# Editing a minibinder against a FeoA-like protein

The target was a ferrous iron transporter FeoA-like domain-containing protein from Marispirochaeta: MRHSDGNTMMTLRTPADLRTGRSCRVSALGKGRSFRARMVSLGIRPGAILTVVGGHGAGPRLLQVGPQRVMIGAEMVRHIFVTEEPYNE

The starting design was a minibinder of 68 residues: SLQESYVAQMDRVAAIYAGSGSLPPAFREELRQTKELVRNNPGLSGRQLFELLLRLIEFTSEEADKND

Modelled complex:
Amino acid sequence: MRHSDGNTMMTLRTPADLRTGRSCRVSALGKGRSFRARMVSLGIRPGAILTVVGGHGAGPRLLQVGPQRVMIGAEMVRHIFVTEEPYNE
Amino acid sequence: SLQESYVAQMDRVAAIYAGSGSLPPAFREELRQTKELVRNNPGLSGRQLFELLLRLIEFTSEEADKND
């Protein structure tokens, strides 16, 4: 038993770690300035909510970001660090 | 333990950052110092440990920016 029940353990994931339909909050972006600027231009920035819309395995992911859907390639999606949000019904 | 869980996540971040290469020296040192901080402070909360993890990720972005 861990203390995390009284101190919620937060697990960093990437959108590739989540099943379709799951929502997550961007906690951090890796890589560097060029990657970060591109992600921010798509609305993918710390605090943003993403929903995994499509994709599986080692392939790209289709993500809902606010009012738009964006396809993020497999190599890039690994550098979007998220925490999982509770499901919405 | 909570500490071991977060250290494992720090190692995962490092592996992602390194890719198929080796860790940049500055990040390797920052990672070492962060792990040492965790080891020397067994009373850190999960929230504090998570904040250290986020700081490591931000460090990679700052280092990439310096090298651009």

The site combined a target loop carrying Met9, Met10 and Leu12, a strand surface around Ala28 and Phe81, and a basic stretch from Lys31 to Arg36. The binder's first helix lay along the loop and reached target His79 and Phe81, while its third helix crossed the strands toward the basic stretch. All structures and effects on binding described here came from computation, and none was measured.

Round 1. Asparagine in place of Ser5 and alanine in place of Gly46 were predicted to improve binding. Binder Asn5 rested against target Met9, as serine had. Ala46 brushed target Asn7, Thr8 and Met9, where glycine had made no lasting contact, so its added methyl group may have helped, although binder Leu54 left target Ser27. Both edits entered the working design.

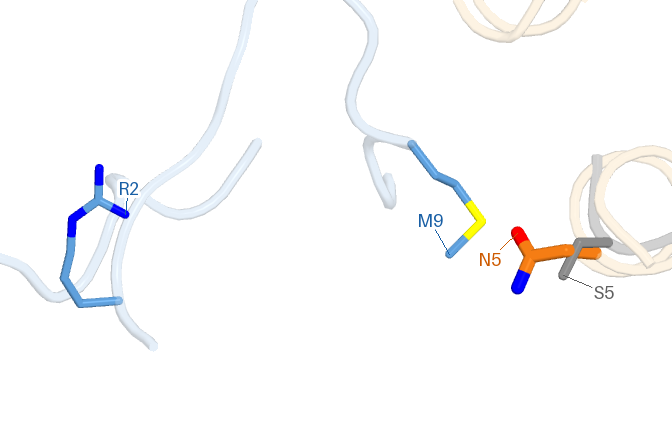
Asparagine (orange) in place of binder Ser5 (gray), with target Arg2 and Met9 (blue). In every panel, a dashed line is a polar contact in that particular model; the text follows the consensus of the predictions, so the two can differ.

Round 2. Tyrosine in place of both Arg12 and Ser61 gave a poorer predicted binder. Binder Arg12 had formed a salt bridge with target Asp17, and Ser61 had hydrogen-bonded to target Arg36 and the backbone of Leu29 and Lys31. The variant could not be placed reliably, so it is only an inference that bulky rings disrupted these polar contacts. Neither edit was kept.

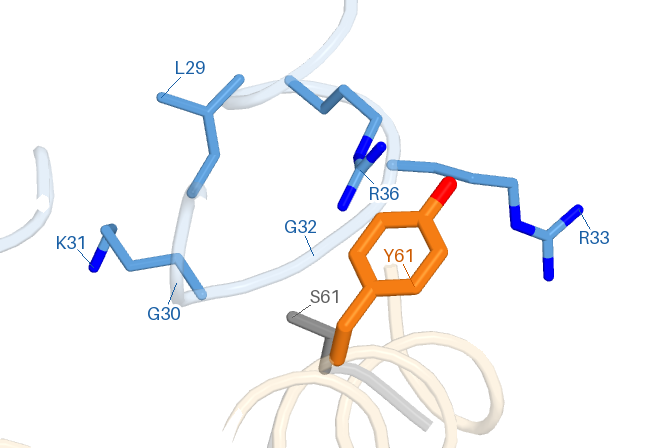
Tyrosine in place of binder Ser61, with target Leu29 through Arg33 and Arg36.

Round 3. With methionine in place of Leu2 and serine in place of Leu54, the modelled interaction got weaker, and the pair was dropped. The binder's two leucines had lain against target Met9 and Leu12, respectively. A small, polar serine would plausibly cover target Leu12 less well, but no dependable arrangement emerged to show this.

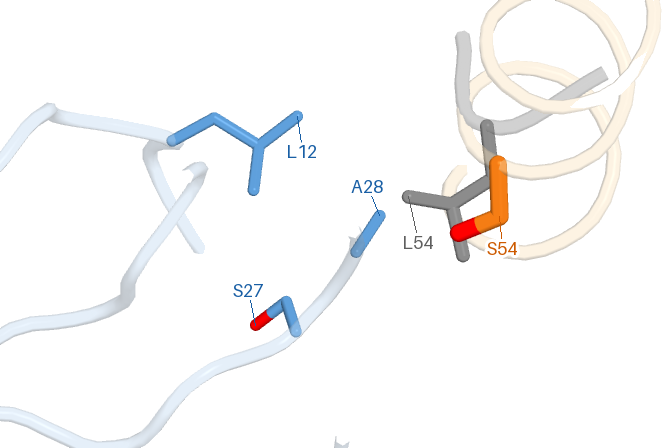
Serine in place of binder Leu54, with target Leu12, Ser27 and Ala28.

Round 4. Arginine in place of Leu2 and aspartate in place of Gln9 were predicted to diminish binding. The arginine gave up leucine's contact with target Met9. Binder Gln9 had touched target Thr11 and hydrogen-bonded to the backbone of Met10 and Leu12, whereas the shorter aspartate kept only the Leu12 bond. The hold on the loop apparently loosened, and the working design stayed unchanged.

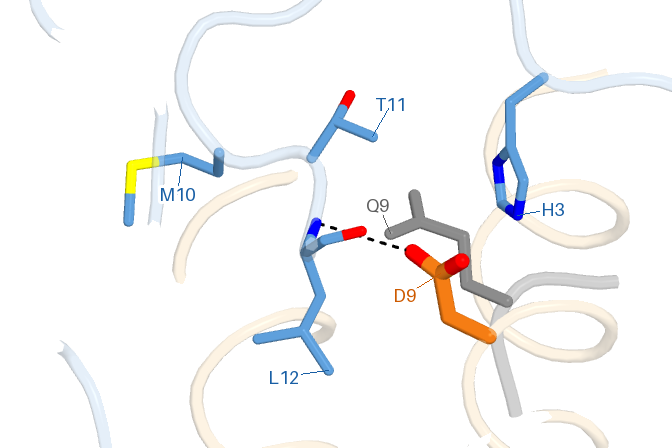
Aspartate in place of binder Gln9, with target His3, Met10, Thr11 and Leu12.

Round 5. Arginine in place of Leu52 and valine in place of Ile57 made a better predicted binder. Binder position 52 had no persistent target contact before or after, and valine met target Ala28 and Phe81 just as isoleucine had. Farther along, binder Ala64 gained contact with target Lys31, and binder Asp65 with target Gly32. The helix may have settled differently, though neither edit could be credited alone. Both were carried forward.

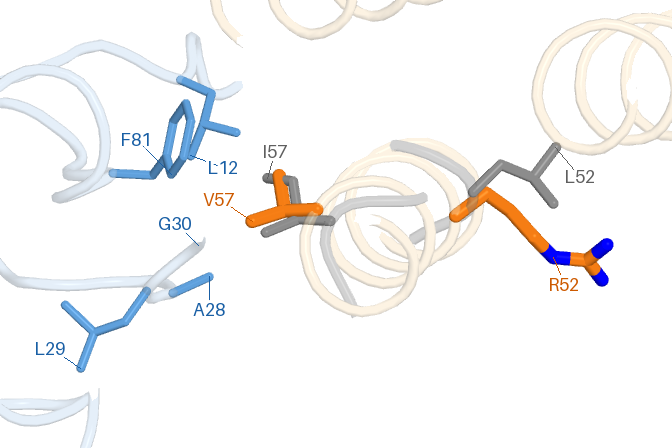
Valine in place of binder Ile57 and arginine in place of Leu52, with target Leu12, Ala28, Leu29, Gly30 and Phe81.

Round 6. Tyrosine in place of Val13 and phenylalanine in place of Ile16 left the design less likely to bind, by the model. Both rings met target Phe81, and binder Phe16 also reached target Arg78 and His79. However, binder Leu54 and Ala64 lost their respective contacts with target Leu12 and Lys31. Extra bulk on the first helix perhaps unseated the third, and the edits were discarded.

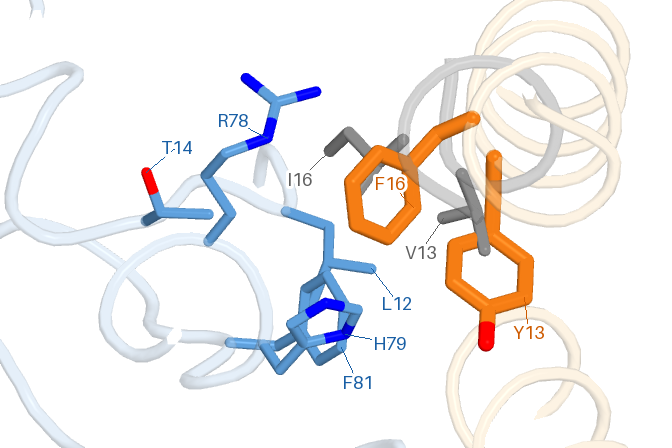
Phenylalanine in place of binder Ile16 and tyrosine in place of Val13, with target Leu12, Thr14, Arg78, His79 and Phe81.

Round 7. Tyrosine in place of Phe50 and glutamate in place of Asp65 were predicted to impair binding severely. Tyrosine kept phenylalanine's contacts with target Met10, Leu12 and Thr83, but brought a hydroxyl into a largely nonpolar patch. Glutamate still touched target Arg33, yet lacked aspartate's salt bridge and backbone hydrogen bond to it. Either conservative edit could have been costly, and neither was retained.

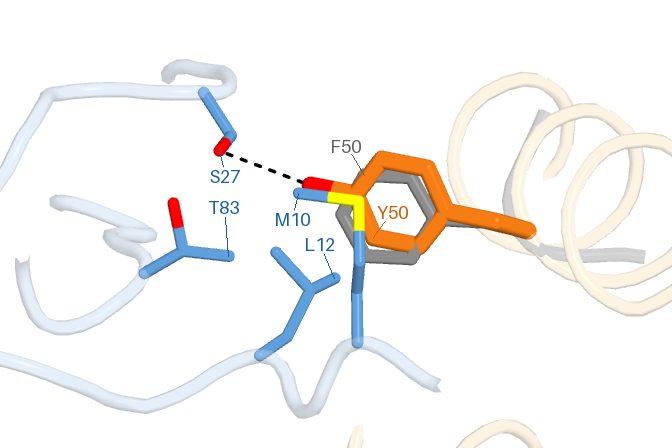
Tyrosine in place of binder Phe50, with target Met10, Leu12, Ser27 and Thr83.

Round 8. Glutamine in place of Phe50 and lysine in place of Ser61 produced a far poorer predicted binder, which was set aside. Its position on the target was uncertain. Likely liabilities were the loss of the ring covering target Met10 and Leu12, and a long, positive side chain where serine had grazed target Arg36.

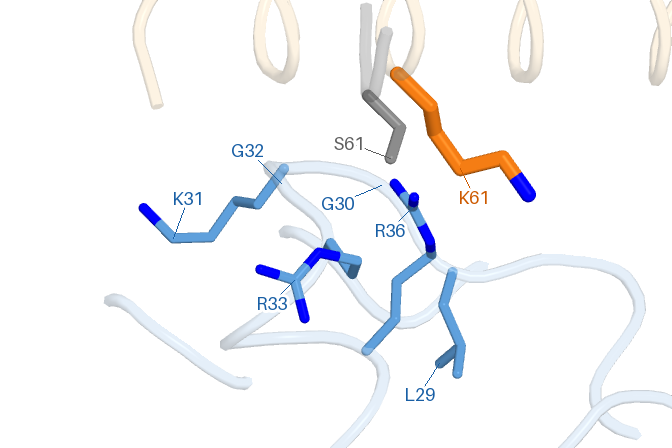
Lysine in place of binder Ser61, with target Leu29 through Arg33 and Arg36.

Round 9. Threonine in place of Ile16 and leucine in place of Ser61 weakened the modelled interaction. Binder Thr16 kept the contact with target Phe81 and added a backbone hydrogen bond to target Arg78. Leucine pressed against target Gly30, Gly32 and Arg36, which serine had only skimmed. These added contacts did not explain the decline, and the edits went no further.

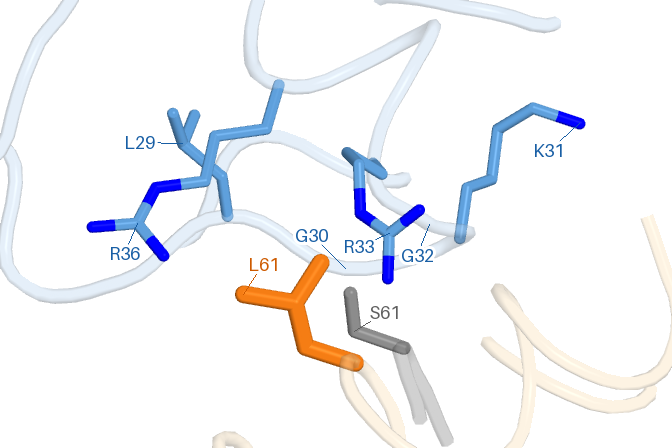
Leucine in place of binder Ser61, with target Leu29 through Arg33 and Arg36.

Round 10. Lysine in place of both Leu2 and Ile16 left predicted binding about the same. The lysines preserved the contacts with target Met9 and Phe81, presumably through their hydrocarbon stems. Binder Lys16 also gained a salt bridge with target Asp17 and a backbone hydrogen bond to target Arg78, but the pair of edits brought no net benefit and was not adopted.

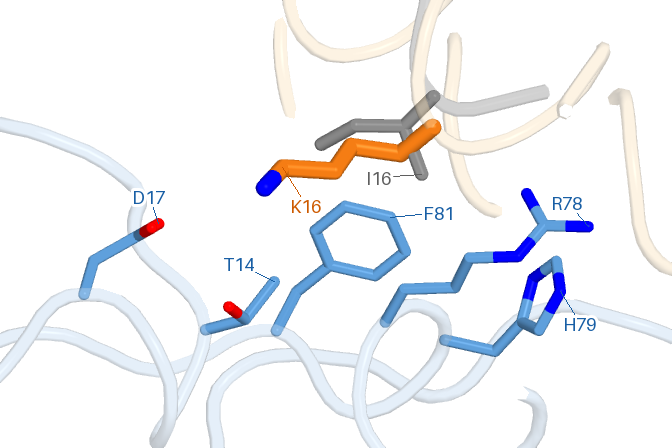
Lysine in place of binder Ile16, with target Thr14, Asp17, Arg78, His79 and Phe81.

Round 11. Asparagine in place of Ser20 and tyrosine in place of Thr60 were predicted to boost binding greatly. Binder position 20 made no stable target contact in either form. Threonine had scarcely reached target Gly30 and Lys31, whereas tyrosine lay against both and against Phe81, hydrogen-bonding to target His79 and the Lys31 backbone. A ring with a polar tip thus seemed the likelier source of the gain. Both edits joined the working design.

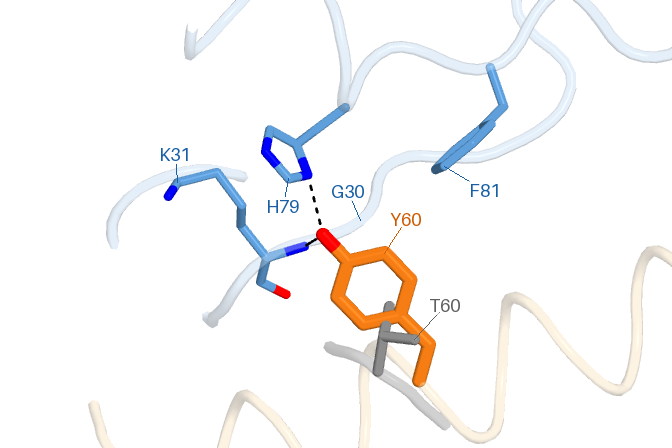
Tyrosine in place of binder Thr60, with target Gly30, Lys31, His79 and Phe81.

Round 12. With tryptophan in place of Tyr60 and leucine in place of Ser61, the modelled interaction became much weaker. Tryptophan covered the same patch without tyrosine's hydrogen bonds, and leucine traded serine's bond to the target Leu29 backbone for simple packing. Nonpolar bulk appeared to be a poor substitute for these polar links, and both edits were rejected.

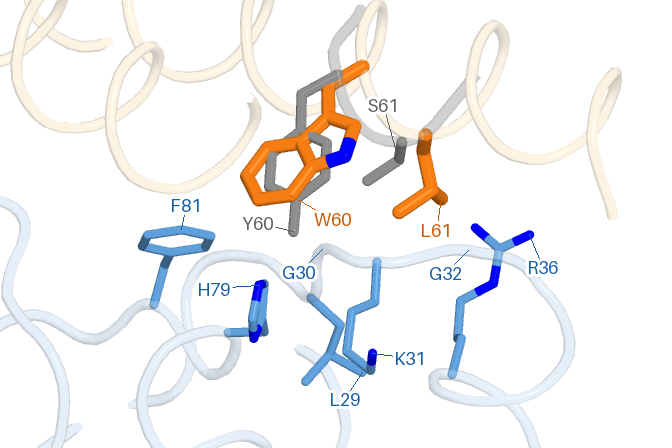
Tryptophan in place of binder Tyr60 and leucine in place of Ser61, with target Leu29 through Gly32, Arg36, His79 and Phe81.

Round 13. Phenylalanine in place of Tyr6 and isoleucine in place of Val57 made binding far less likely, by the model. Lacking the hydroxyl, binder residue 6 lost its hydrogen bond to the target Met10 backbone, and binder residues 2, 5 and 6 all left target Met9. Isoleucine kept valine's partners, target Ala28 and Phe81. This pointed toward position 6, though undoing an edit from round 5 may also have mattered. The working design stood.

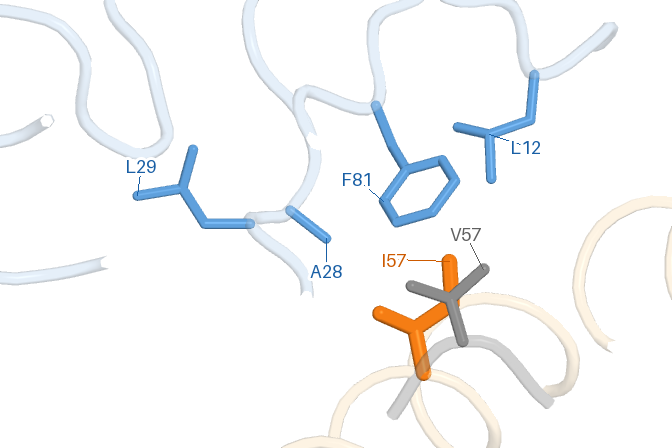
Isoleucine in place of binder Val57, with target Leu12, Ala28, Leu29 and Phe81.

Round 14. Histidine in place of Ile16 and serine in place of Tyr60 were predicted to diminish binding and were not kept. Histidine stayed against target Arg78 and Phe81, exchanging His79 for Thr14. Serine, probably too short to span the gap, retained none of tyrosine's contacts, and binder Asp65 lost a salt bridge with target Arg36.

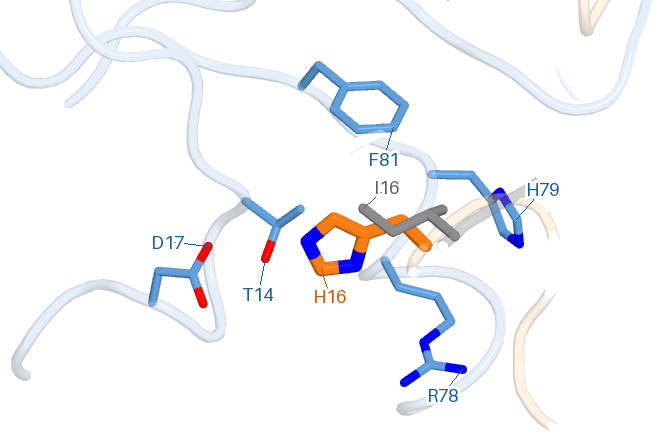
Histidine in place of binder Ile16, with target Thr14, Asp17, Arg78, His79 and Phe81.

Round 15. Glutamate in place of Arg12 and phenylalanine in place of Asp68 yielded a much poorer predicted binder. Neither new residue held on to the target. Binder Arg12 had by now made only glancing contact, but Asp68 had hydrogen-bonded to target Arg33 and Ser34 at the start of a helix, where a carboxylate is often favorable. Losing that cap plausibly hurt, as might an acid near target Asp17. The variant was dropped.

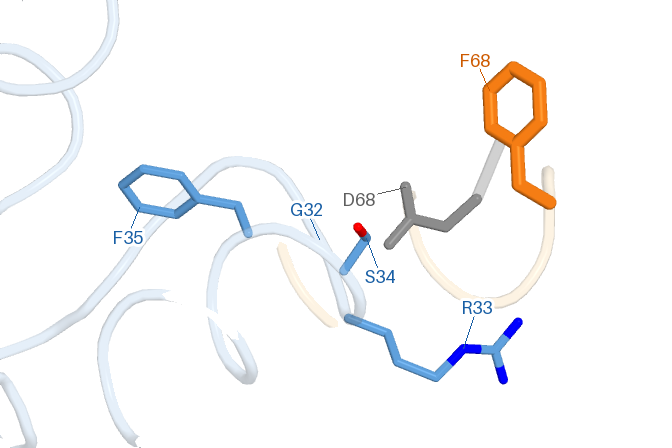
Phenylalanine in place of binder Asp68, with target Gly32, Arg33, Ser34 and Phe35.

Round 16. Isoleucine in place of Tyr6 and valine in place of Phe50 sharply weakened the modelled interaction and were discarded. No trustworthy placement was found. The original rings had together covered target Met9, Met10, Leu12 and Thr83, and smaller branched side chains probably could not replace that coverage or tyrosine's hydrogen bond.

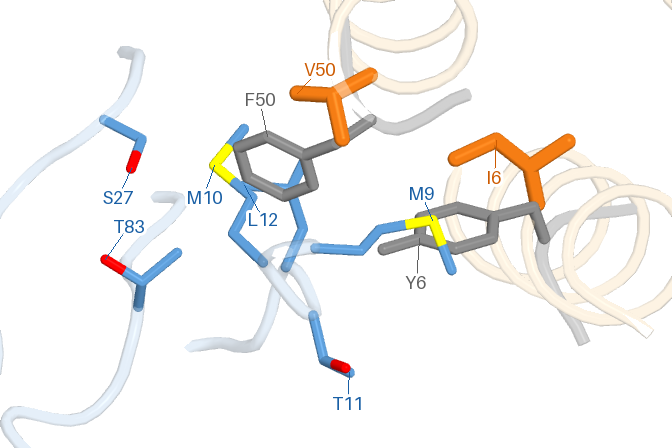
Valine in place of binder Phe50 and isoleucine in place of Tyr6, with target Met9 through Leu12, Ser27 and Thr83.

The best design combined the edits of rounds 1, 5 and 11 and was a far better predicted binder than the start, with a confidently modelled interface: SLQENYVAQMDRVAAIYAGNGSLPPAFREELRQTKELVRNNPGLSARQLFERLLRLVEFYSEEADKND

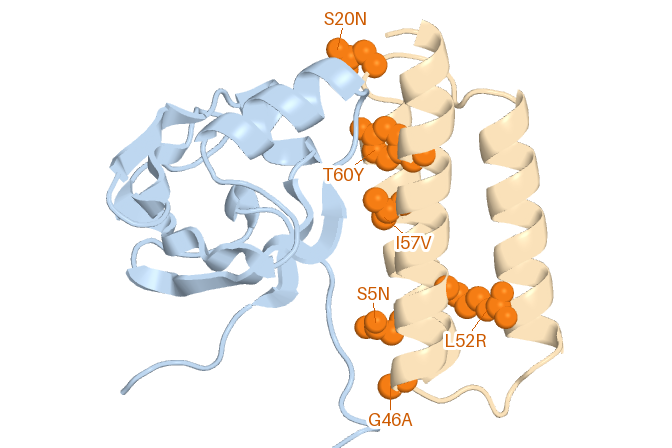
The whole final complex, with the target pale blue, the binder pale orange and side chains that differ from the start as orange spheres.

Because edits came in pairs, preferences at single positions remained inferences. Along the target's Met9 to Leu12 loop, the predictions favored side chains able to hydrogen-bond to backbone, as binder Tyr6 and Gln9 did, beside a nonpolar ring at 50 and leucines at 53 and 54. Around target Phe81 they favored a compact valine at binder position 57 and tyrosine at 60, which combined packing with hydrogen bonds. No variant that replaced binder Ile16 did better.

Toward the target's basic stretch, the predictions favored a small, polar serine at binder position 61 and aspartates at 65 and 68. They disfavored designs that enlarged residue 61, replaced the rings at 6, 50 or 60, or gave up hydrogen bonds to the target backbone in exchange for bulk.